The target is an archaeal methylated-DNA--[protein]-cysteine S-methyltransferase, a DNA repair enzyme. Its site combines several loops with neighbouring helical surface, and the binder is an antibody Fv.

Target sequence: MNECELIDDLIRYLRGEVVDFSGYEVDLSGLTDFEQEVIKEARKIEYGSVVTYSELAARIRKPNTARAVGNALSKNPAPIVIPCHRVVSKGGIGGYAFGVEAKRRLLKLETKNPGNAAATQGTCNR

Starting design: VH: QVQLVQSGAEVKKPGASVKVSCKASGYPFYQYRMNWVRQAPGQGLEWMGDIDPVLDEAQYDKKFQGRVTMTRDTSISTAYMELSRLRSDDTAVYYCARTPYGKLEDRAMDVWGQGTTVTVSS VL: DIQMTQSPSFLSASVGDRVTITCRASQGISSYLAWYQQKPEKAPKRLIYAASKLDSGVPSRFSGSGSGTEFTLTISSLQPEDFATYYCQQYGNTPYTFGQGTKLEIK

A model of the two together, with the target as the first chain:
């Protein structure tokens, strides 16, 4: 039931809809306290917005940990649901656990023109 | 305070190129796309394109495709527009204007540069 | 491309008048419309975005309304400093496009 709802929401997201993933539970128990703190803060970044690694470090009150923040984000167990693709470097896009091209596509999706999508709602048929 | 300061006026001959700069200050440069809009004498406003400062990718109105290049240098918070193979009807004031990177309804141009006059004459 | 048509192209009115400028889109743009004011030899200044949201520092005599294809800018009591050209602009689809402008003269 929850997997079917998530699949529908992911399809809607990939079609360019703004979807709120905050209601989905994500198991972080395999991560350190620092890593969990980073991931929970990344989850607060709104659709179509970005922050830098150093800004995220400052938000968790651990400035000068930008590289460690990047390493923590690479351990994200639920991409898209936890929007680590929205964390970028000061000079550009930065890295991504699933490759820079995937990150580029997600950021383009979130910043493309609002009126271009002829969206057909996907449903999980069972 | 948010400012966009453009390079000075240019006088060019037909066939030349012009590169206009737009230096941003007072805000995080990566949070806004930079648009370029021109206005010929006595005419309305014409959008030319924009540059995504995060992705380093530009999109252009097809009218300018092949003649315009939009770039940015994030280390000095500066955007550039270069227009090549200039014609007399490219004589205009060229503006930079920012739009927020992300939120859909906010994607109108909120801050404009002062404009750069480009005159193309033989 | 979405064509934006403003009317009137030219308007002459007295201080204190209520004026209305309309903007029509050739296809639906939801509420993704902005209004700009441009005074001679100056850059445009945004007044309204999202069809009806007033920018900070813009006098409350300015208001916007509409959605879809029909939009209006209203100045409820015209002031001498409102002499300018007004442009609508859609940002629903690229290329972004502007109306041809409305030149407002105050007499």
């Amino acid at each position: 039931m929850n997997e079917c709802e998530l699949i529908d929401d992911l399809i809607r997201y990939l079609r360019g809809e703004v979807v709120d993933f905050s209601g989905y539970e994500v198991d972080l128990s395999g991560l350190t306290d620092f890593e969990q703190e980073v991931i929970k803060e990344a989850r607060k970044i709104e659709y179509g917005s970005v922050v830098t690694y150093s800004e995220l470090a400052a938000r968790i009150r651990k400035p000068n940990t930008a590289r460690a923040v990047g390493n923590a984000l690479s351990k994200n167990p639920a991409p898209i649901v936890i929007p680590c693709h929205r964390v970028v470097s000061k000079g550009g896009i930065g890295g991504y656990a699933f490759g820079v091209e995937a990150k580029r596509r997600l950021l383009k999706l979130e910043t493309k023109n609002p009126g271009n999508a002829a969206a057909t709602q996907g449903t999980c048929n069972r | 305070q948010v400012q966009l300061v453009q390079s000075g006026a240019e006088v060019k001959k037909p066939g030349a190129s012009v590169k206009v700069s737009c230096k941003a200050s007072g805000y995080p440069f990566y949070q806004y796309r930079m648009n370029w809009v021109r206005q010929a004498p006595g005419q309305g406003l014409e959008w030319m394109g924009d540059i995504d400062p995060v992705l380093d990718e530009a999109q252009y109105d097809k009218k300018f495709q092949g003649r315009v290049t939009m770039t940015r240098d994030t280390s000095i918070s500066t955007a550039y527009m270069e227009l090549s193979r200039l014609r007399s009807d490219d004589t205009a004031v060229y503006y930079c204007a920012r739009t927020p990177y992300g939120k859909l309804e906010d994607r109108a141009m909120d801050v404009w540069g002062q404009g750069t006059t480009v005159t193309v004459s033989s | 491309d979405i064509q934006m048509t403003q009317s009137p192209s030219f308007l002459s009115a007295s201080v204190g008048d209520r004026v209305t400028i309309t903007c029509r889109a050739s296809q639906g743009i939801s509420s993704y419309l902005a209004w700009y004011q441009q005074k001679p030899e100056k850059a445009p200044k945004r007044l309204i975005y999202a069809a009806s949201k007033l920018d900070s520092g813009v006098p409350s005599r300015f208001s916007g309304s509409g959605s879809g294809t029909e939009f209006t800018l209203t100045i409820s009591s015209l002031q001498p400093e409102d002499f300018a050209t007004y442009y609508c602009q859609q940002y629903g689809n690229t290329p972004y496009t502007f109306g041809q402008g409305t030149k407002l003269e105050i007499k």

The site includes target Val18, Glu46 to Thr52, Glu55, a loop around Gly91, and much of the stretch from Arg104 to Asn116. Binder residues are marked VH or VL, and unmarked residues belong to the target. Numbering is sequential along each chain and follows no antibody scheme.

All structures and binding effects here come from computed models, and none is measured. Each variant is built on and compared with the reference, the best design so far.

The first variant changes VH tyrosine 101 to leucine and VL asparagine 93 to proline. The tyrosine rests against Val50 and Thr111, while the asparagine touches Gly115 and hydrogen-bonds to Asn116. The pair is a predicted gain for binding and is carried forward. Both new residues make only light contact, and the backbone bond from VL Gly92 moves from Gly115 to Asn113. Proline may stiffen its loop, but the contacts do not explain the gain, and neither change can be credited alone.

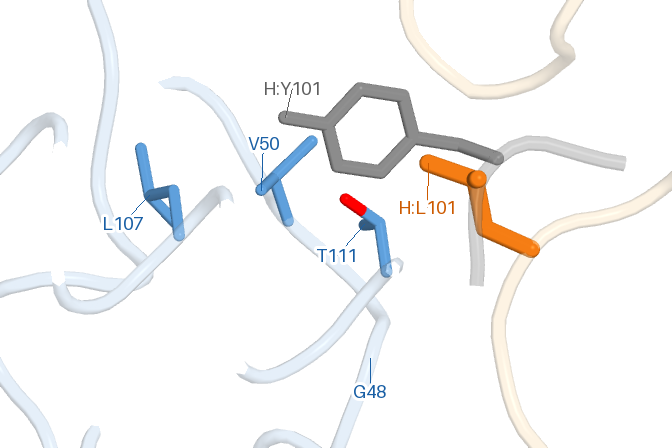
VH tyrosine 101 (gray) to leucine (orange), with target Gly48, Val50, Leu107 and Thr111 in blue. In every panel, a dashed line is a polar contact in that particular model; the text counts only contacts that most of the models share.

This variant changes VH leucine 104 to aspartate and VL threonine 94 to valine, at positions touching Pro114 and Asn113 respectively. The computed verdict is destabilizing for binding. Valine keeps the Asn113 contact, but aspartate finds no steady partner. Replacing a nonpolar contact on proline with a charge may cost more than new hydrogen bonds elsewhere return.

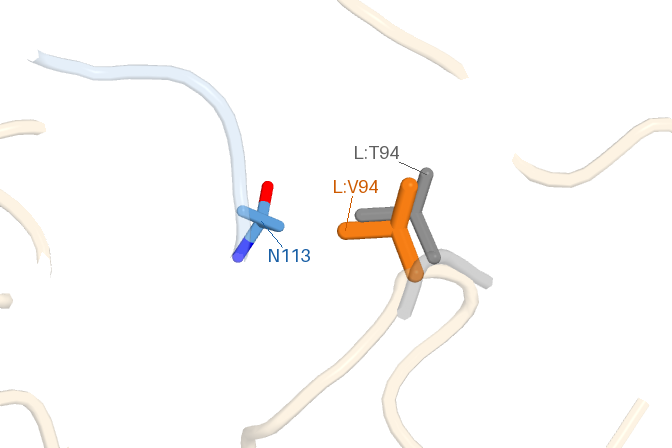
VL threonine 94 to valine, beside target Asn113.

Next come VH valine 54 to isoleucine and VH leucine 55 to arginine. The valine sits against Val88 and Ile93, and the leucine against Arg104, Leu107 and Lys108. With these changes, the modelled complex seems much more loosely bound. Isoleucine trades Val88 for Val50. Arginine adds a hydrogen bond to Thr111 but brings its positive charge near Lys108, and VH Glu57 loses its salt bridge to Arg104. Repulsion is a plausible cause, though the isoleucine may contribute.

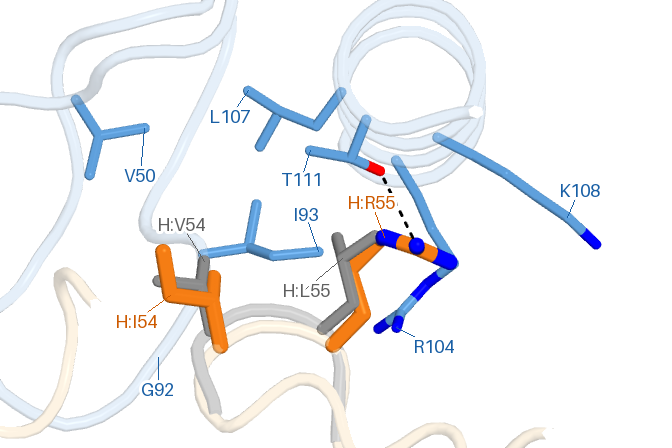
VH valine 54 to isoleucine and leucine 55 to arginine, near target Val50, Ile93, Arg104 and Lys108.

Changing VL glycine 92 to tyrosine adds a side chain where only the backbone bonds to Asn113. It is predicted to make the binder bind better, and it joins the reference. Tyrosine lies against Pro114 and Gly115 and forms a backbone hydrogen bond with Gly115, while VL Tyr91 takes up the bond to Asn113. The ring probably helps by covering the proline and the exposed backbone beside it.

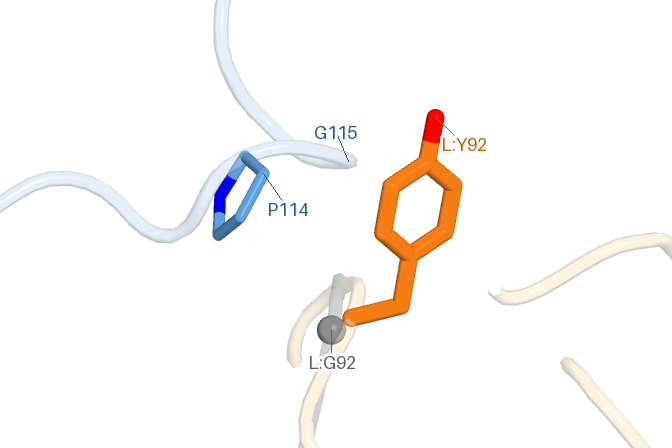
VL glycine 92 to tyrosine, with target Pro114 and Gly115.

VH glycine 102 to methionine alters a residue whose backbone hydrogen-bonds to that of Gly48. This binder is predicted to underperform the reference. Methionine only grazes Glu46, Tyr47 and Ser49, the backbone bond disappears, and VH Leu104 leaves Pro114. A side chain here seems to obstruct the close approach of the two loops.

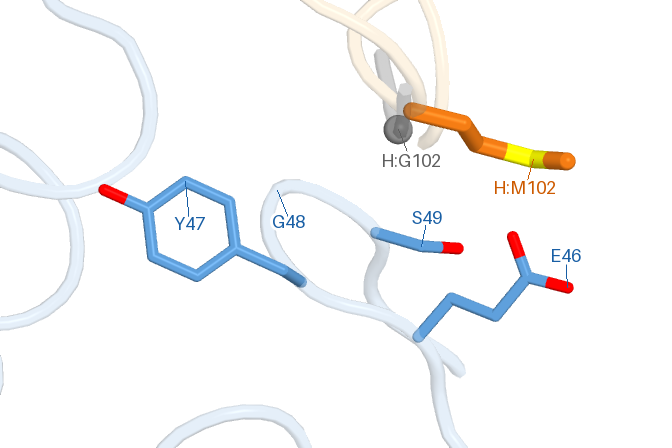
VH glycine 102 to methionine, alongside target Glu46 through Ser49.

VL tyrosine 92 to leucine replaces the ring lying on Pro114 and Gly115. The result is expected to be a looser binder than the reference. Leucine retains both contacts and the backbone bond, so these do not explain the loss. A branched side chain may cover the surface less well than a flat one.

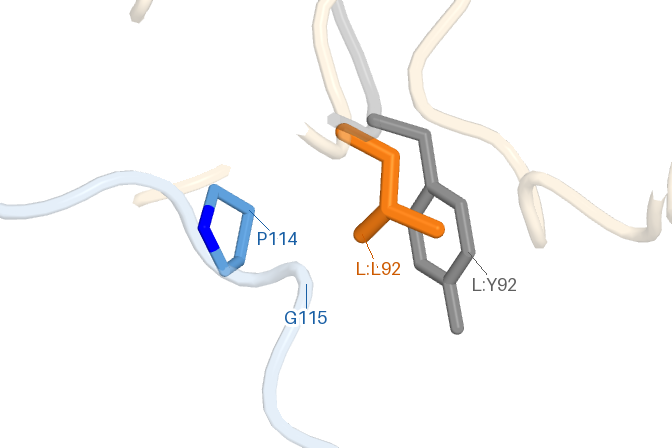
VL tyrosine 92 to leucine, with target Pro114 and Gly115.

VH leucine 55 to tryptophan is paired with VH leucine 101 to glycine. The first leucine nestles among Arg104, Leu107 and Lys108, and the second brushes Gly48, Ser49 and Thr111. The pair is a large predicted loss for binding. No reliable bound arrangement emerges, so new contacts cannot be read. Excess bulk at one position and an added gap at the other could each matter.

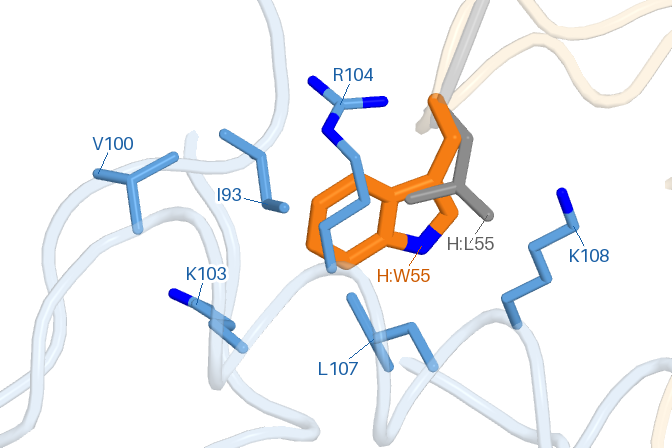
VH leucine 55 to tryptophan, with the variant laid onto the earlier design's pose near target Ile93, Arg104, Leu107 and Lys108.

Here the change is VH leucine 55 to tryptophan alone, at the same helical patch, where the leucine's backbone also bonds to Arg104. The computed verdict is strongly destabilizing, again without a dependable placement. Tryptophan is thus enough to cause a large loss, probably because its double ring is too big for the space.

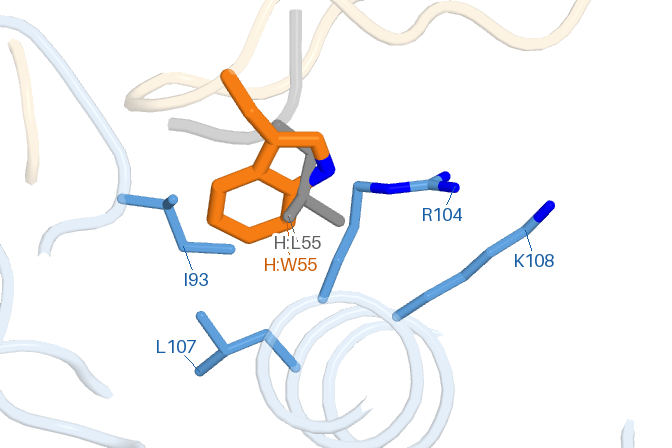
VH leucine 55 to tryptophan, with target Ile93, Arg104, Leu107 and Lys108.

Another variant combines VH tyrosine 30 to arginine, VH glycine 102 to aspartate and VL tyrosine 32 to phenylalanine. The original residues meet Val50 through Thr52, the Gly48 backbone and Pro114, respectively. The modelled complex seems far more loosely bound. Its geometry is too uncertain to assign contacts. Losing the glycine is a reasonable suspect, given the methionine result, but the effects cannot be separated.

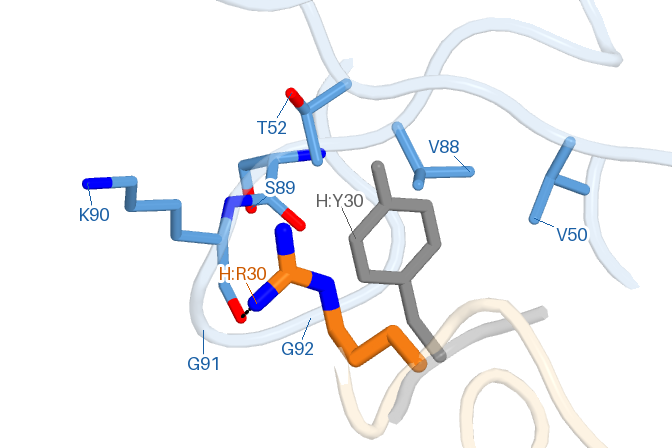
VH tyrosine 30 to arginine, with target Val50, Thr52 and Val88 through Gly92.

VH glycine 102 to asparagine puts a small polar side chain on the residue bonded to Gly48. It is predicted to make the binder bind worse. Asparagine touches Gly48 and Ser49, but the backbone bond is lost. Since polar and nonpolar replacements both lose it, the position probably depends on glycine's small size or backbone freedom.

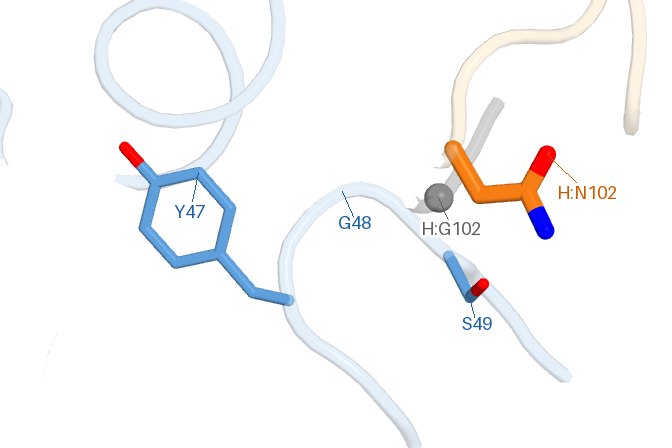
VH glycine 102 to asparagine, beside target Tyr47, Gly48 and Ser49.

VH aspartate 52 to asparagine comes with VL tyrosine 91 to phenylalanine. The aspartate just reaches Thr111, and the tyrosine bonds to Asn113 through its backbone. This binder about matches the reference in predicted binding, and neither change is kept. Both interactions persist, while VH Leu101 settles against Val50 and Thr111. Neither the charge nor the hydroxyl appears essential.

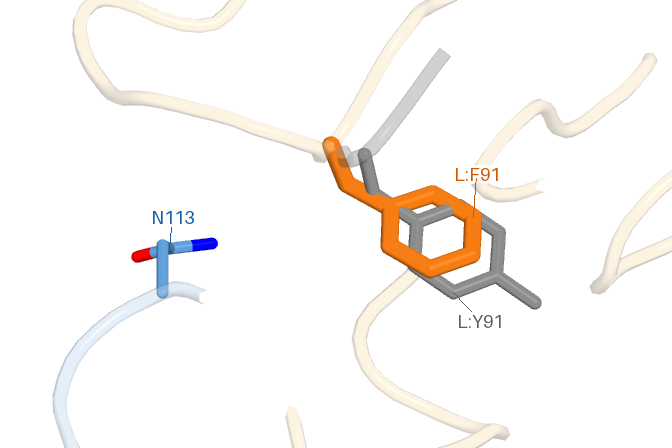
VL tyrosine 91 to phenylalanine, beside target Asn113.

VL tyrosine 92 to phenylalanine removes the hydroxyl from the ring covering Pro114 and Gly115. The result is predicted to bind much more loosely than the reference. The ring shifts to Asn113 and Pro114, and the Gly115 backbone bond goes. VL Tyr32, VL Tyr91 and VL Pro93 also lose contacts. This suggests a wider rearrangement, although no hydrogen bond from the hydroxyl is seen that would explain it.

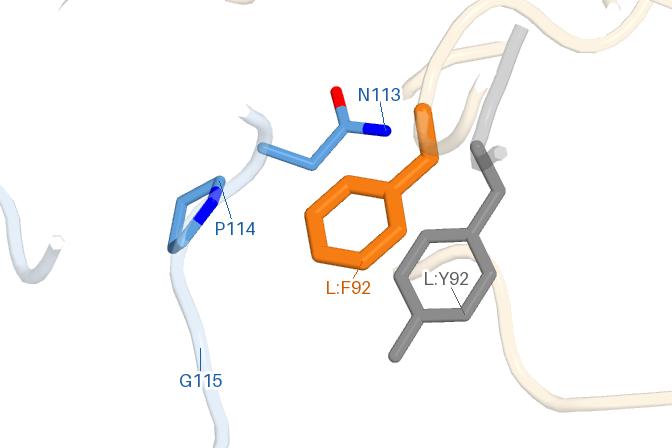
VL tyrosine 92 to phenylalanine, with target Asn113, Pro114 and Gly115.

The next changes are VH tyrosine 30 to histidine, VH aspartate 52 to isoleucine and VH lysine 103 to arginine. The tyrosine lies along Val50 through Thr52, the aspartate grazes Thr111, and the lysine skims Glu46 and Tyr47. Together the changes are a predicted gain for binding, and all enter the reference. Histidine keeps the Thr52 contact and hydrogen-bonds to Glu55. Isoleucine presses against Thr111, whose backbone gains a bond from VH Arg33, while VH Arg103 stays peripheral. The new polar bonds and nonpolar cover on Thr111 plausibly help, but no single change is isolated.

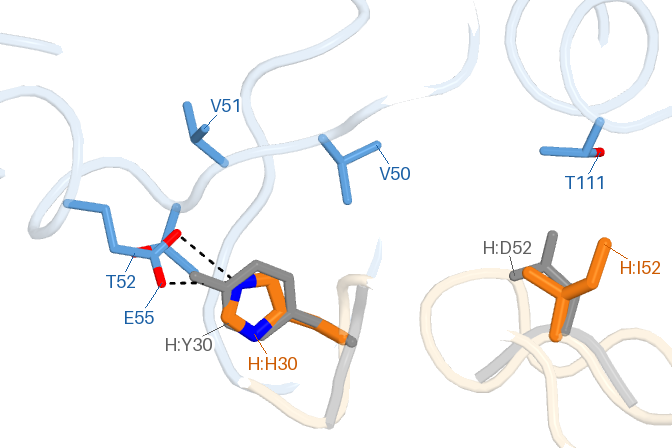
VH tyrosine 30 to histidine and aspartate 52 to isoleucine, with target Val50 through Thr52, Glu55 and Thr111.

This variant changes VH leucine 101, now resting on Thr111, to serine. The computed verdict is strongly destabilizing for binding. Serine only brushes Ser49, and hydrogen bonds vanish between VH His30 and Glu55, VH Gly102 and Gly48, and VH Arg107 and Lys112. Leucine's nonpolar bulk probably braces the loop between the two sides of the site.

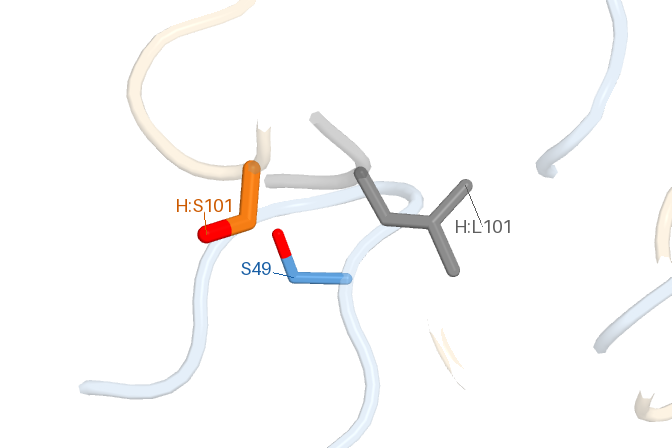
VH leucine 101 to serine near target Ser49, with the old binder laid onto the new pose.

VL proline 93 to serine replaces a residue touching Gly115. With this change, the modelled complex seems about as tightly bound, and proline stays in the reference. Serine makes the same contact, suggesting that the proline ring is dispensable in this setting.

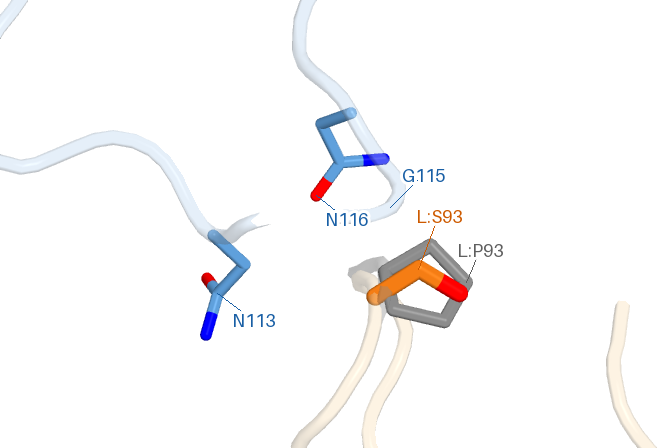
VL proline 93 to serine, with target Asn113, Gly115 and Asn116.

VL tyrosine 92 to phenylalanine is now combined with VL tyrosine 96 to phenylalanine. The former tyrosine covers Pro114 and Gly115, and the latter touches and hydrogen-bonds to Asn113. The pair makes little difference to predicted binding and is not kept. VL Phe96 loses the hydrogen bond but stays in contact, and this time VL Phe92 preserves its packing and backbone bond. The earlier penalty for phenylalanine therefore seems to depend on context, whether the intervening VH changes or the accompanying VL change.

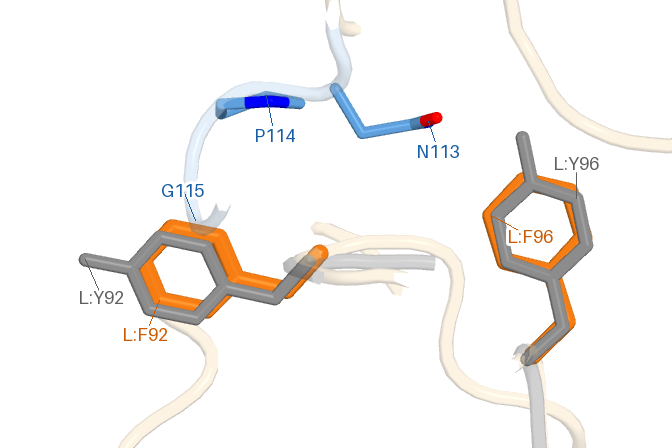
VL tyrosines 92 and 96 to phenylalanine, with target Asn113, Pro114 and Gly115.

The best design overall carries VH His30, Ile52, Leu101 and Arg103, together with VL Tyr92 and Pro93. It is predicted to bind far better than the start, and its interface is modelled with confidence.

Final design: VH: QVQLVQSGAEVKKPGASVKVSCKASGYPFHQYRMNWVRQAPGQGLEWMGDIIPVLDEAQYDKKFQGRVTMTRDTSISTAYMELSRLRSDDTAVYYCARTPLGRLEDRAMDVWGQGTTVTVSS VL: DIQMTQSPSFLSASVGDRVTITCRASQGISSYLAWYQQKPEKAPKRLIYAASKLDSGVPSRFSGSGSGTEFTLTISSLQPEDFATYYCQQYYPTPYTFGQGTKLEIK

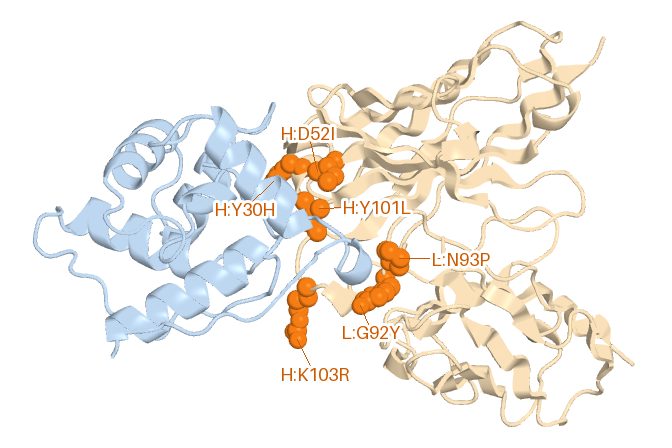
The whole final complex, with the target pale blue, the binder pale orange and side chains that differ from the start as orange spheres.

At the centre of this site, the predictions favor a substantial nonpolar side chain at VH 101 against Thr111, followed by glycine at VH 102 to meet the Gly48 backbone. Along the positively charged helix, they favor leucine at VH 55, with VH Glu57 pairing with Arg104 and Lys108 and VH Val54 against nearby Val88 and Ile93. VH His30, Ile52 and Arg103 are supported as a group.

Around Pro114, the favored design supplies aromatic and nonpolar cover from VL Tyr92, VL Tyr32 and VH Leu104, plus backbone hydrogen bonds to Asn113 and Gly115. Tyrosine is the most dependable residue tried at VL 92, whereas VL 93 accepts proline or serine. The predictions argue against tryptophan at VH 55, serine at VH 101 and side chains at VH 102. On the weaker evidence of combined changes, they also discourage positive charge at VH 55 and negative charge at VH 104.